# A helical minibinder against a SufE family protein

The target is a SufE family protein, or one domain of it, from a Calditrichota bacterium: MTIEEKIEEYADTFSFLEGLDKMEYLVDLAKKAPGLPPEERNEANRVTGCASETWVSVRGTPEDVVIQGDSEALIVKGMLYMLSDTVNHHTRDEILALDEQHLLESYGLGGSITNKRMNGFASALLKIKNQLQKL

The starting binder has 87 residues: MSDESRQIAVIEMSQMAVEDGKSDEEVIDLLTSLLKEAGFEELAEAVKNGENAVEVMEKIMKERGVSDEDIKEAARFLFKLLKEVLQ

Predicted starting complex, target first:
């Protein structure tokens, strides 16, 4: 399944949800997420520019990437899980091509999340992209 | 979907209002409105009246059979929010 097809699948799901139900769905996604082990919740993995403590890590190869995220805010953790479900086992180049400024809009969440949390998510993806350059 | 997830979603939407610079009064009004919409009217009244809302939440969740672990998680989110908006 392509990255674009995964995004469309989430967008279809969100199109059937309103307000509180959208947020509840993101919280439920966060409950599925394994998060990061405590040793990986460190300064090197910390996303700057987020109101809540948020971390990302990248591993794998340029041909088979695995990302993980964690956050003290469960809505943010849910969005990071959704991102990981979307991009994991895809190539570095595919992930680098994502538009971090518009990705939440592509999922159908553009009007549902405050600007600060949208910017925080974009910052998380930018940090992921920076880590991907080092694979 | 669980009562815990729904309550956490309400609290997180209210936390987004804090982050957006809303006044303490605006955040409390939003929180109480969302709690009522979500079906937690007793909790909404406790918040509005300045009562110990965390204890009320824990009582309601326990009566509804929510696990102790899930109760502690939801209570932590509510306590954090209220600490920021109730002076």
């Amino acid at each position: 399944m392509t990255i674009e097809e995964k995004i469309e699948e989430y967008a279809d799901t969100f199109s059937f949800l309103e307000g509180l139900d959208k947020m509840e769905y993101l919280v439920d996604l966060a409950k599925k997420a394994p998060g990061l082990p405590p040793e990986e919740r460190n300064e090197a993995n910390r996303v700057t520019g987020c109101a809540s403590e948020t971390w990302v890590s990248v591993r794998g190869t340029p041909e088979d990437v695995v990302i993980q995220g964690d956050s003290e805010a469960l809505i943010v953790k849910g969005m990071l899980y959704m991102l990981s479900d979307t991009v994991n086992h895809h190539t570095r180049d595919e992930i680098l091509a994502l538009d971090e400024q518009h990705l939440l809009e592509s999922y159908g969440l553009g009007g549902s999340i405050t600007n600060k949390r949208m910017n925080g998510f974009a910052s998380a993806l930018l940090k992921i992209k920076n880590q991907l350059q080092k694979l | 979907m669980s009562d815990e997830s729904r309550q956490i979603a309400v609290i997180e939407m209210s936390q987004m209002a804090v982050e957006d610079g809303k006044s303490d009064e605006e955040v409390i009004d939003l929180l109480t409105s969302l709690l009522k919409e979500a079906g937690f009217e007793e909790l909404a009244e406790a918040v509005k009246n300045g009562e110990n809302a965390v204890e009320v939440m824990e009582k309601i969740m326990k009566e509804r059979g929510v696990s102790d672990e899930d109760i502690k998680e939801a209570a932590r989110f509510l306590f954090k929010l209220l600490k920021e908006v109730l002076q």

The site combines the target's helical residues L20, M23, V27, L74 and I75 with the charges of D21, E24, D28, K31, K116 and R117, and with loops bearing A51, E72, A73 and T114. The binder's first helix lies across it, and its fifth helix meets one edge. All structures and outcomes here are model predictions, untested by experiment.

## 1. F77K

With F77K, in the fifth helix, the binder is more likely to bind, by the model. Phenylalanine rests against target L74, whereas lysine hydrogen-bonds to the backbone of target E72. This edge may suit a flexible donor, although other contacts also shift, and salt bridges to target K31 and R117 are lost. The variant becomes the current lead.

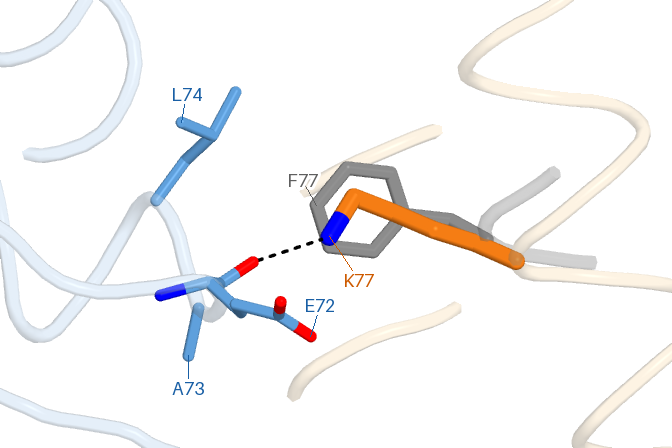
F77K near target E72, A73 and L74, with the old side chain gray, the new one orange and target residues blue. In every panel, a dashed line is a polar contact in that particular model; the description keeps to bonds found in a majority of the models.

## 2. E37Q

E37Q leaves the predicted chance of binding about the same. This second-helix glutamate lies against target L20, which glutamine only grazes. Neither the charge nor the contact seems important, and E37 stays.

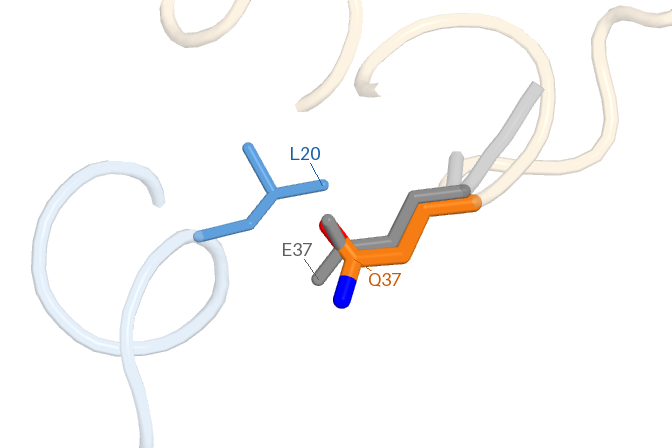
E37Q beside target L20.

## 3. I8A, V10E and A38E

Together, I8A, V10E and A38E make binding far less likely, by the model, which finds no reliable placement. In the current lead, I8 covers target V27 and L74, V10 meets target L20, and A38 just reaches it. Shrinking one hydrophobic side chain and putting charges near leucine could each be costly.

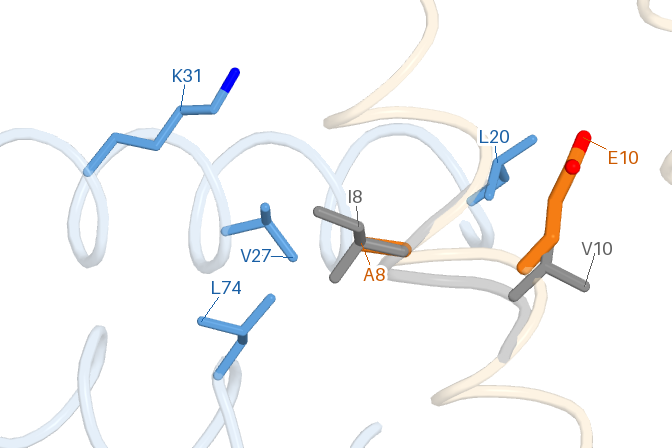
I8A and V10E with target L20, V27, K31 and L74.

## 4. S2T, I8A and E12R

The variant with S2T, I8A and E12R is also much less likely to bind in the model, and its position is uncertain. Binder S2 is peripheral, but E12 hydrogen-bonds to the backbone of target L74 and I75. Arginine cannot replace a carboxylate as an acceptor, though the repeated I8A is an equally plausible cause.

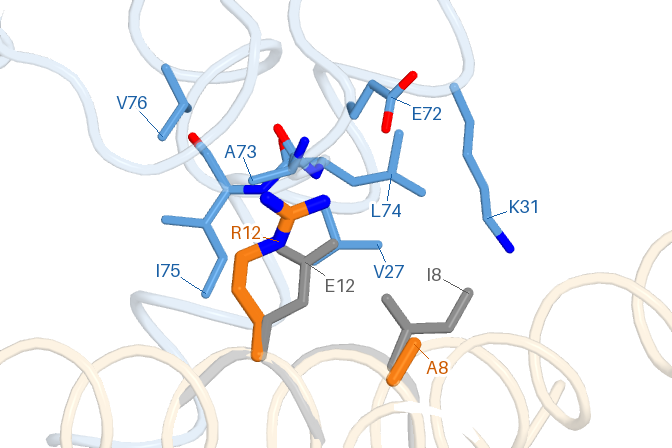
E12R and I8A laid onto the earlier pose, near target V27, L74 and I75.

## 5. S5A

The model rates S5A about as likely to bind as the current lead. Alanine keeps the serine's contact with target V27 but gives up hydrogen bonds to target D28 and K31. Those bonds appear dispensable, perhaps because water serves as well. Serine is retained.

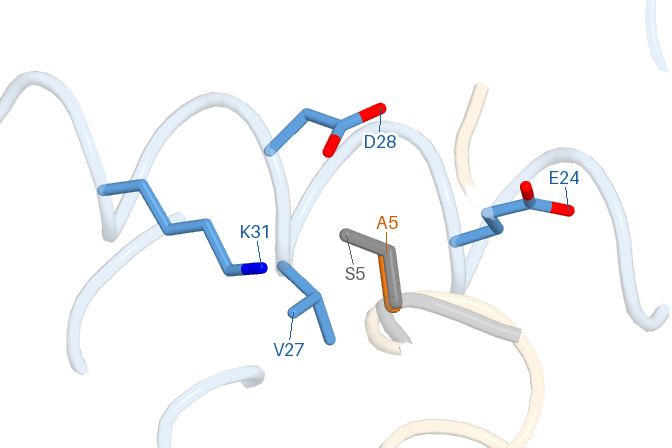
S5A among target E24, V27, D28 and K31.

## 6. S5D and K77F

Pairing S5D with K77F makes predicted binding far less likely. Aspartate forms a salt bridge with target K31 but also sits close to the negative D28. Phenylalanine returns to target L74 and forfeits the hydrogen bond to the E72 backbone. The reversal undoes an earlier gain, and repulsion may add to the cost.

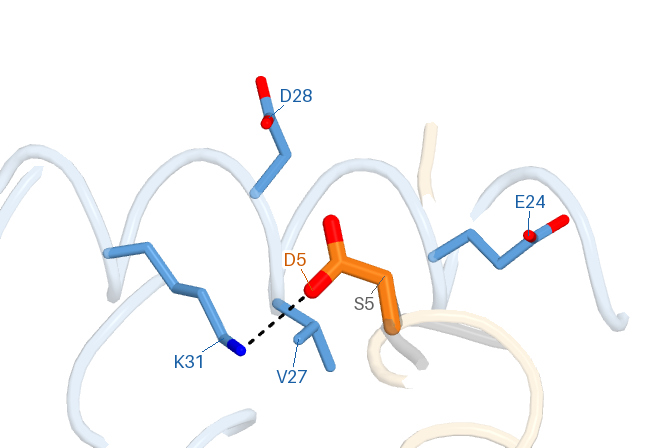
S5D among target E24, V27, D28 and K31.

## 7. L35Y and F79E

L35Y with F79E gives a variant more likely to bind, by the model. Neither position, in the second and fifth helices respectively, touches the target consistently before or after, so contacts do not explain the gain. Both changes enter the current lead.

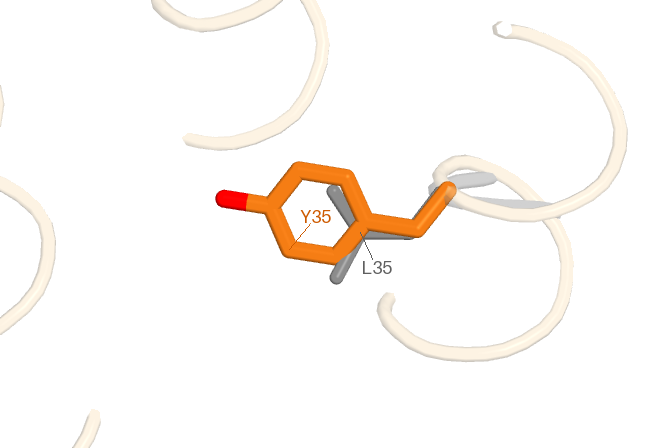
L35Y, with no target residue close enough to be drawn.

## 8. M1K, E4F and L43D

Binding becomes more likely in the model with M1K, E4F and L43D. Methionine's contacts with target E24 and Y25 give way to a backbone hydrogen bond between binder K1 and target E24. F4 trades a salt bridge with target K31 for nonpolar contact with K31 and L74, while position 43 stays off the interface.

The ring plausibly extends the hydrophobic patch around binder I8, but no change is tested alone. All three pass into the current lead.

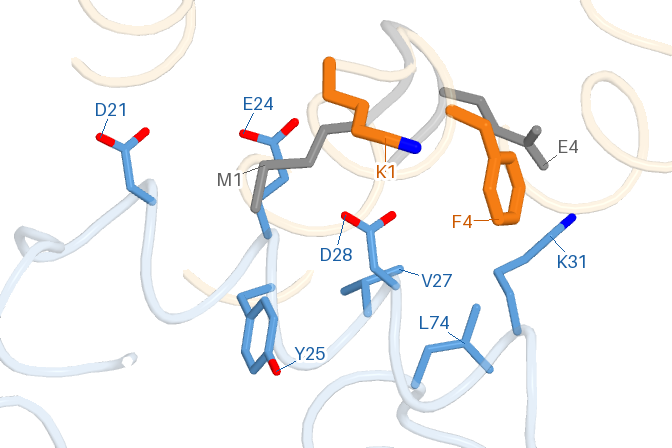
M1K and E4F near target E24, Y25, K31 and L74.

## 9. S5T, E12K and M16N

S5T, E12K and M16N leave the binder far less likely to bind, by the model, with no dependable pose. Threonine adds bulk near target V27, and asparagine shortens a side chain that reaches target I75 and R117. Lysine is the chief suspect, since it cannot accept E12's hydrogen bonds from the target backbone.

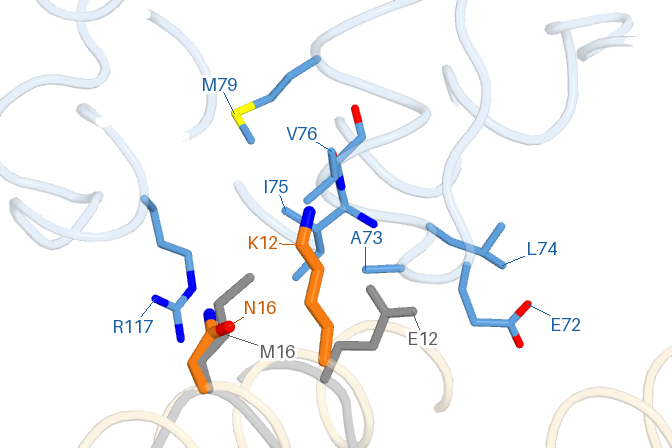
E12K and M16N laid onto the earlier pose, near target L74, I75 and R117.

## 10. R6V, A9K and E19I

The predicted likelihood of binding drops steeply with R6V, A9K and E19I, and no clear complex emerges. The changes remove the partners for salt bridges from R6 to target D21 and E24, and from E19 to target R117. They also put a long lysine where alanine nestles against target M23 and E24. Lost charge pairing, crowding or both may be responsible.

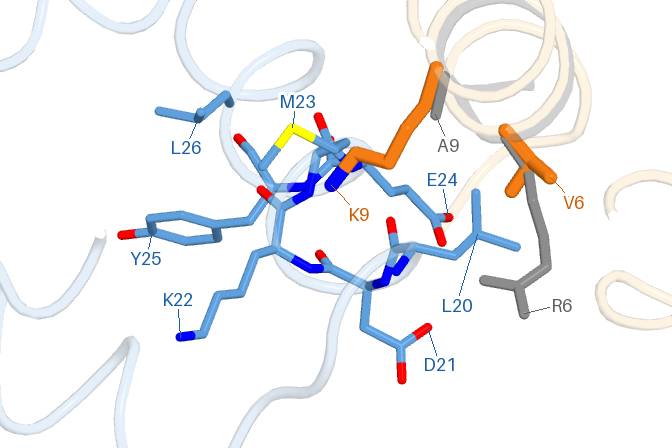
A9K and R6V laid onto the earlier pose, near target D21, M23 and E24.

## 11. E12D

E12D is less likely to bind, by the model. Aspartate keeps the hydrogen bonds to the backbone of target L74 and I75 but loses the nonpolar contact with L74. Binder M13 and K77 also slip off target L20 and L74, respectively. Glutamate's extra carbon apparently lets it reach the backbone while preserving the surrounding fit.

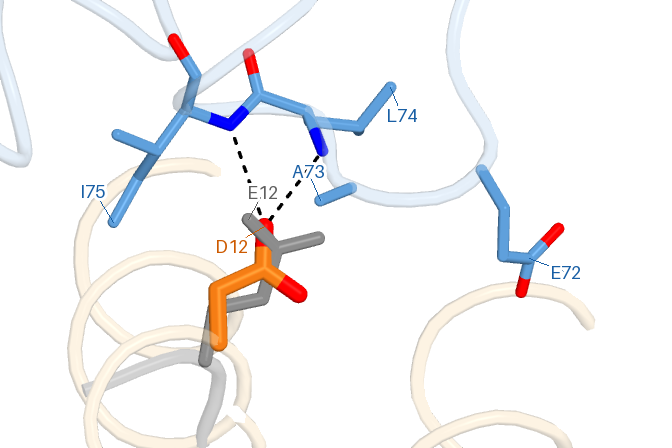
E12D beside target A73, L74 and I75.

## 12. E12K, M16F and E37D

Combining E12K, M16F and E37D makes modelled binding much less likely and leaves the pose unresolved. Position 12 again loses its acceptor, a rigid ring replaces methionine beside target I75 and R117, and the acid near target L20 shortens. Every variant with a positive residue at 12 fares this way, though always alongside other changes.

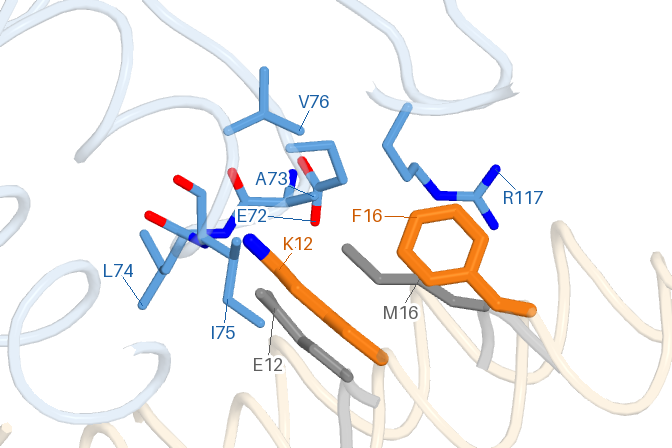
E12K and M16F laid onto the earlier pose, near target L74, I75 and R117.

## 13. A9N

A9N alone is far less likely to bind, by the model. Asparagine still meets target M23 and E24 and even adds a hydrogen bond to the L20 backbone. However, binder V10 loses target L20, and M16 loses its backbone hydrogen bond to target R117. A larger, polar residue probably keeps the helix from seating closely.

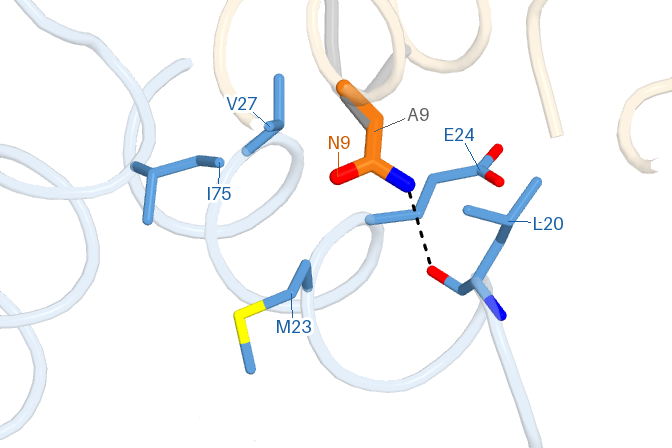
A9N among target L20, M23, E24 and V27.

## 14. M16G

M16G makes little difference to the predicted chance of binding. Glycine gives up methionine's hold on target I75 and R117, while binder E12 gains a backbone hydrogen bond to R117 and D20 exchanges its R117 salt bridge for contact with target T114. This region seems adaptable, which points toward E12K as the main fault in variants 9 and 12. M16 stays.

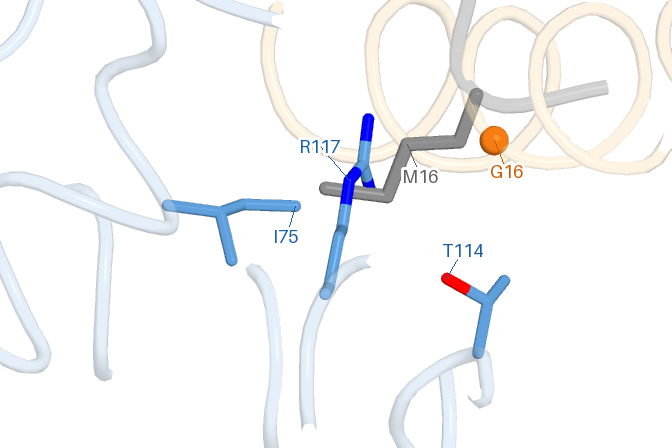
M16G near target I75, T114 and R117.

## 15. K1Q and S2G

With K1Q and S2G, the model finds binding about equally likely. Position 1 loses its backbone hydrogen bond to target E24, and position 2 remains marginal. This suggests that the gain in variant 8 owes little to K1. The current lead is unchanged.

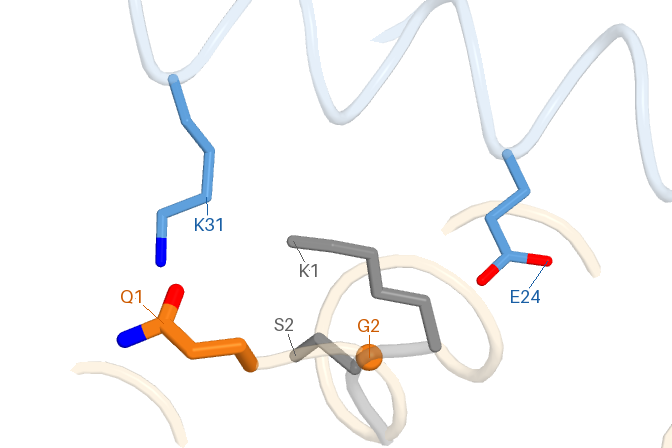
K1Q and S2G near target E24 and K31, with the old binder laid onto the new pose.

## 16. R6K and K77V

R6K with K77V is less likely to bind, by the model. Lysine keeps the charge at position 6 but not arginine's salt bridges to target D21 and E24, perhaps because it lacks the broad guanidinium group. Valine holds neither target E72 nor L74, and binder R76 loses its salt bridge to E72. Either change could explain the decline.

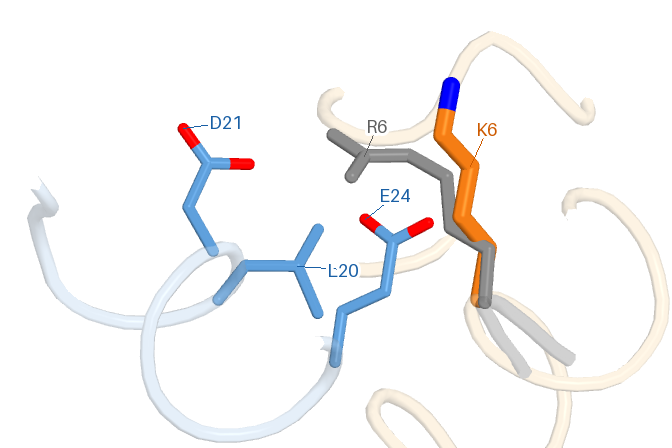
R6K near target L20, D21 and E24.

## What the target wants

The best design is variant 8, which carries M1K, E4F, L35Y, L43D, F77K and F79E. It has a confidently predicted interface and is far more likely to bind than the start, by the model.

Its sequence is: KSDFSRQIAVIEMSQMAVEDGKSDEEVIDLLTSLYKEAGFEEDAEAVKNGENAVEVMEKIMKERGVSDEDIKEAARKLEKLLKEVLQ

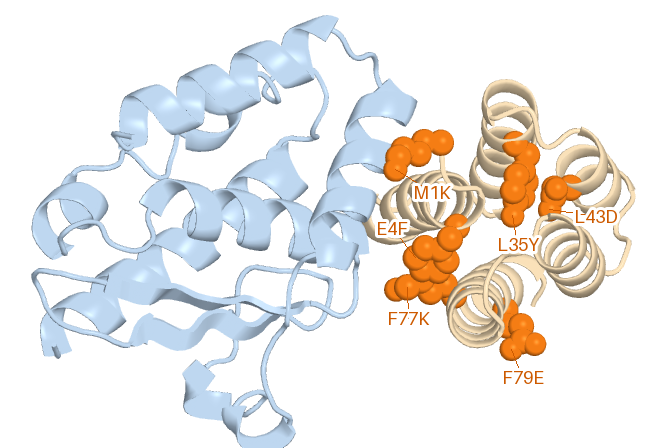
The final complex, with the target pale blue, the binder pale orange and side chains that differ from the start as orange spheres.

The predictions favor a closely seated first helix, with a small alanine at 9 against target M23 and E24, and glutamate at 12 accepting hydrogen bonds from the backbone of target L74 and I75. From the fifth helix, they prefer lysine to phenylalanine at 77, reaching the backbone of target E72.

Support for the rest is less direct. Hydrophobic F4 and I8 cover the target's V27, K31 and L74 patch, while V10 and M13 cover its L20 and M23 patch. Binder R6 pairs with target D21 and E24, and binder E19 with target R117. Positions 1, 2, 5, 16 and 37 tolerate at least some substitution.

The predictions argue against a larger polar residue at 9 or a shorter acid at 12. More tentatively, they disfavor a positive charge at 12, a smaller residue at 8, and an acid at 5 beside target D28.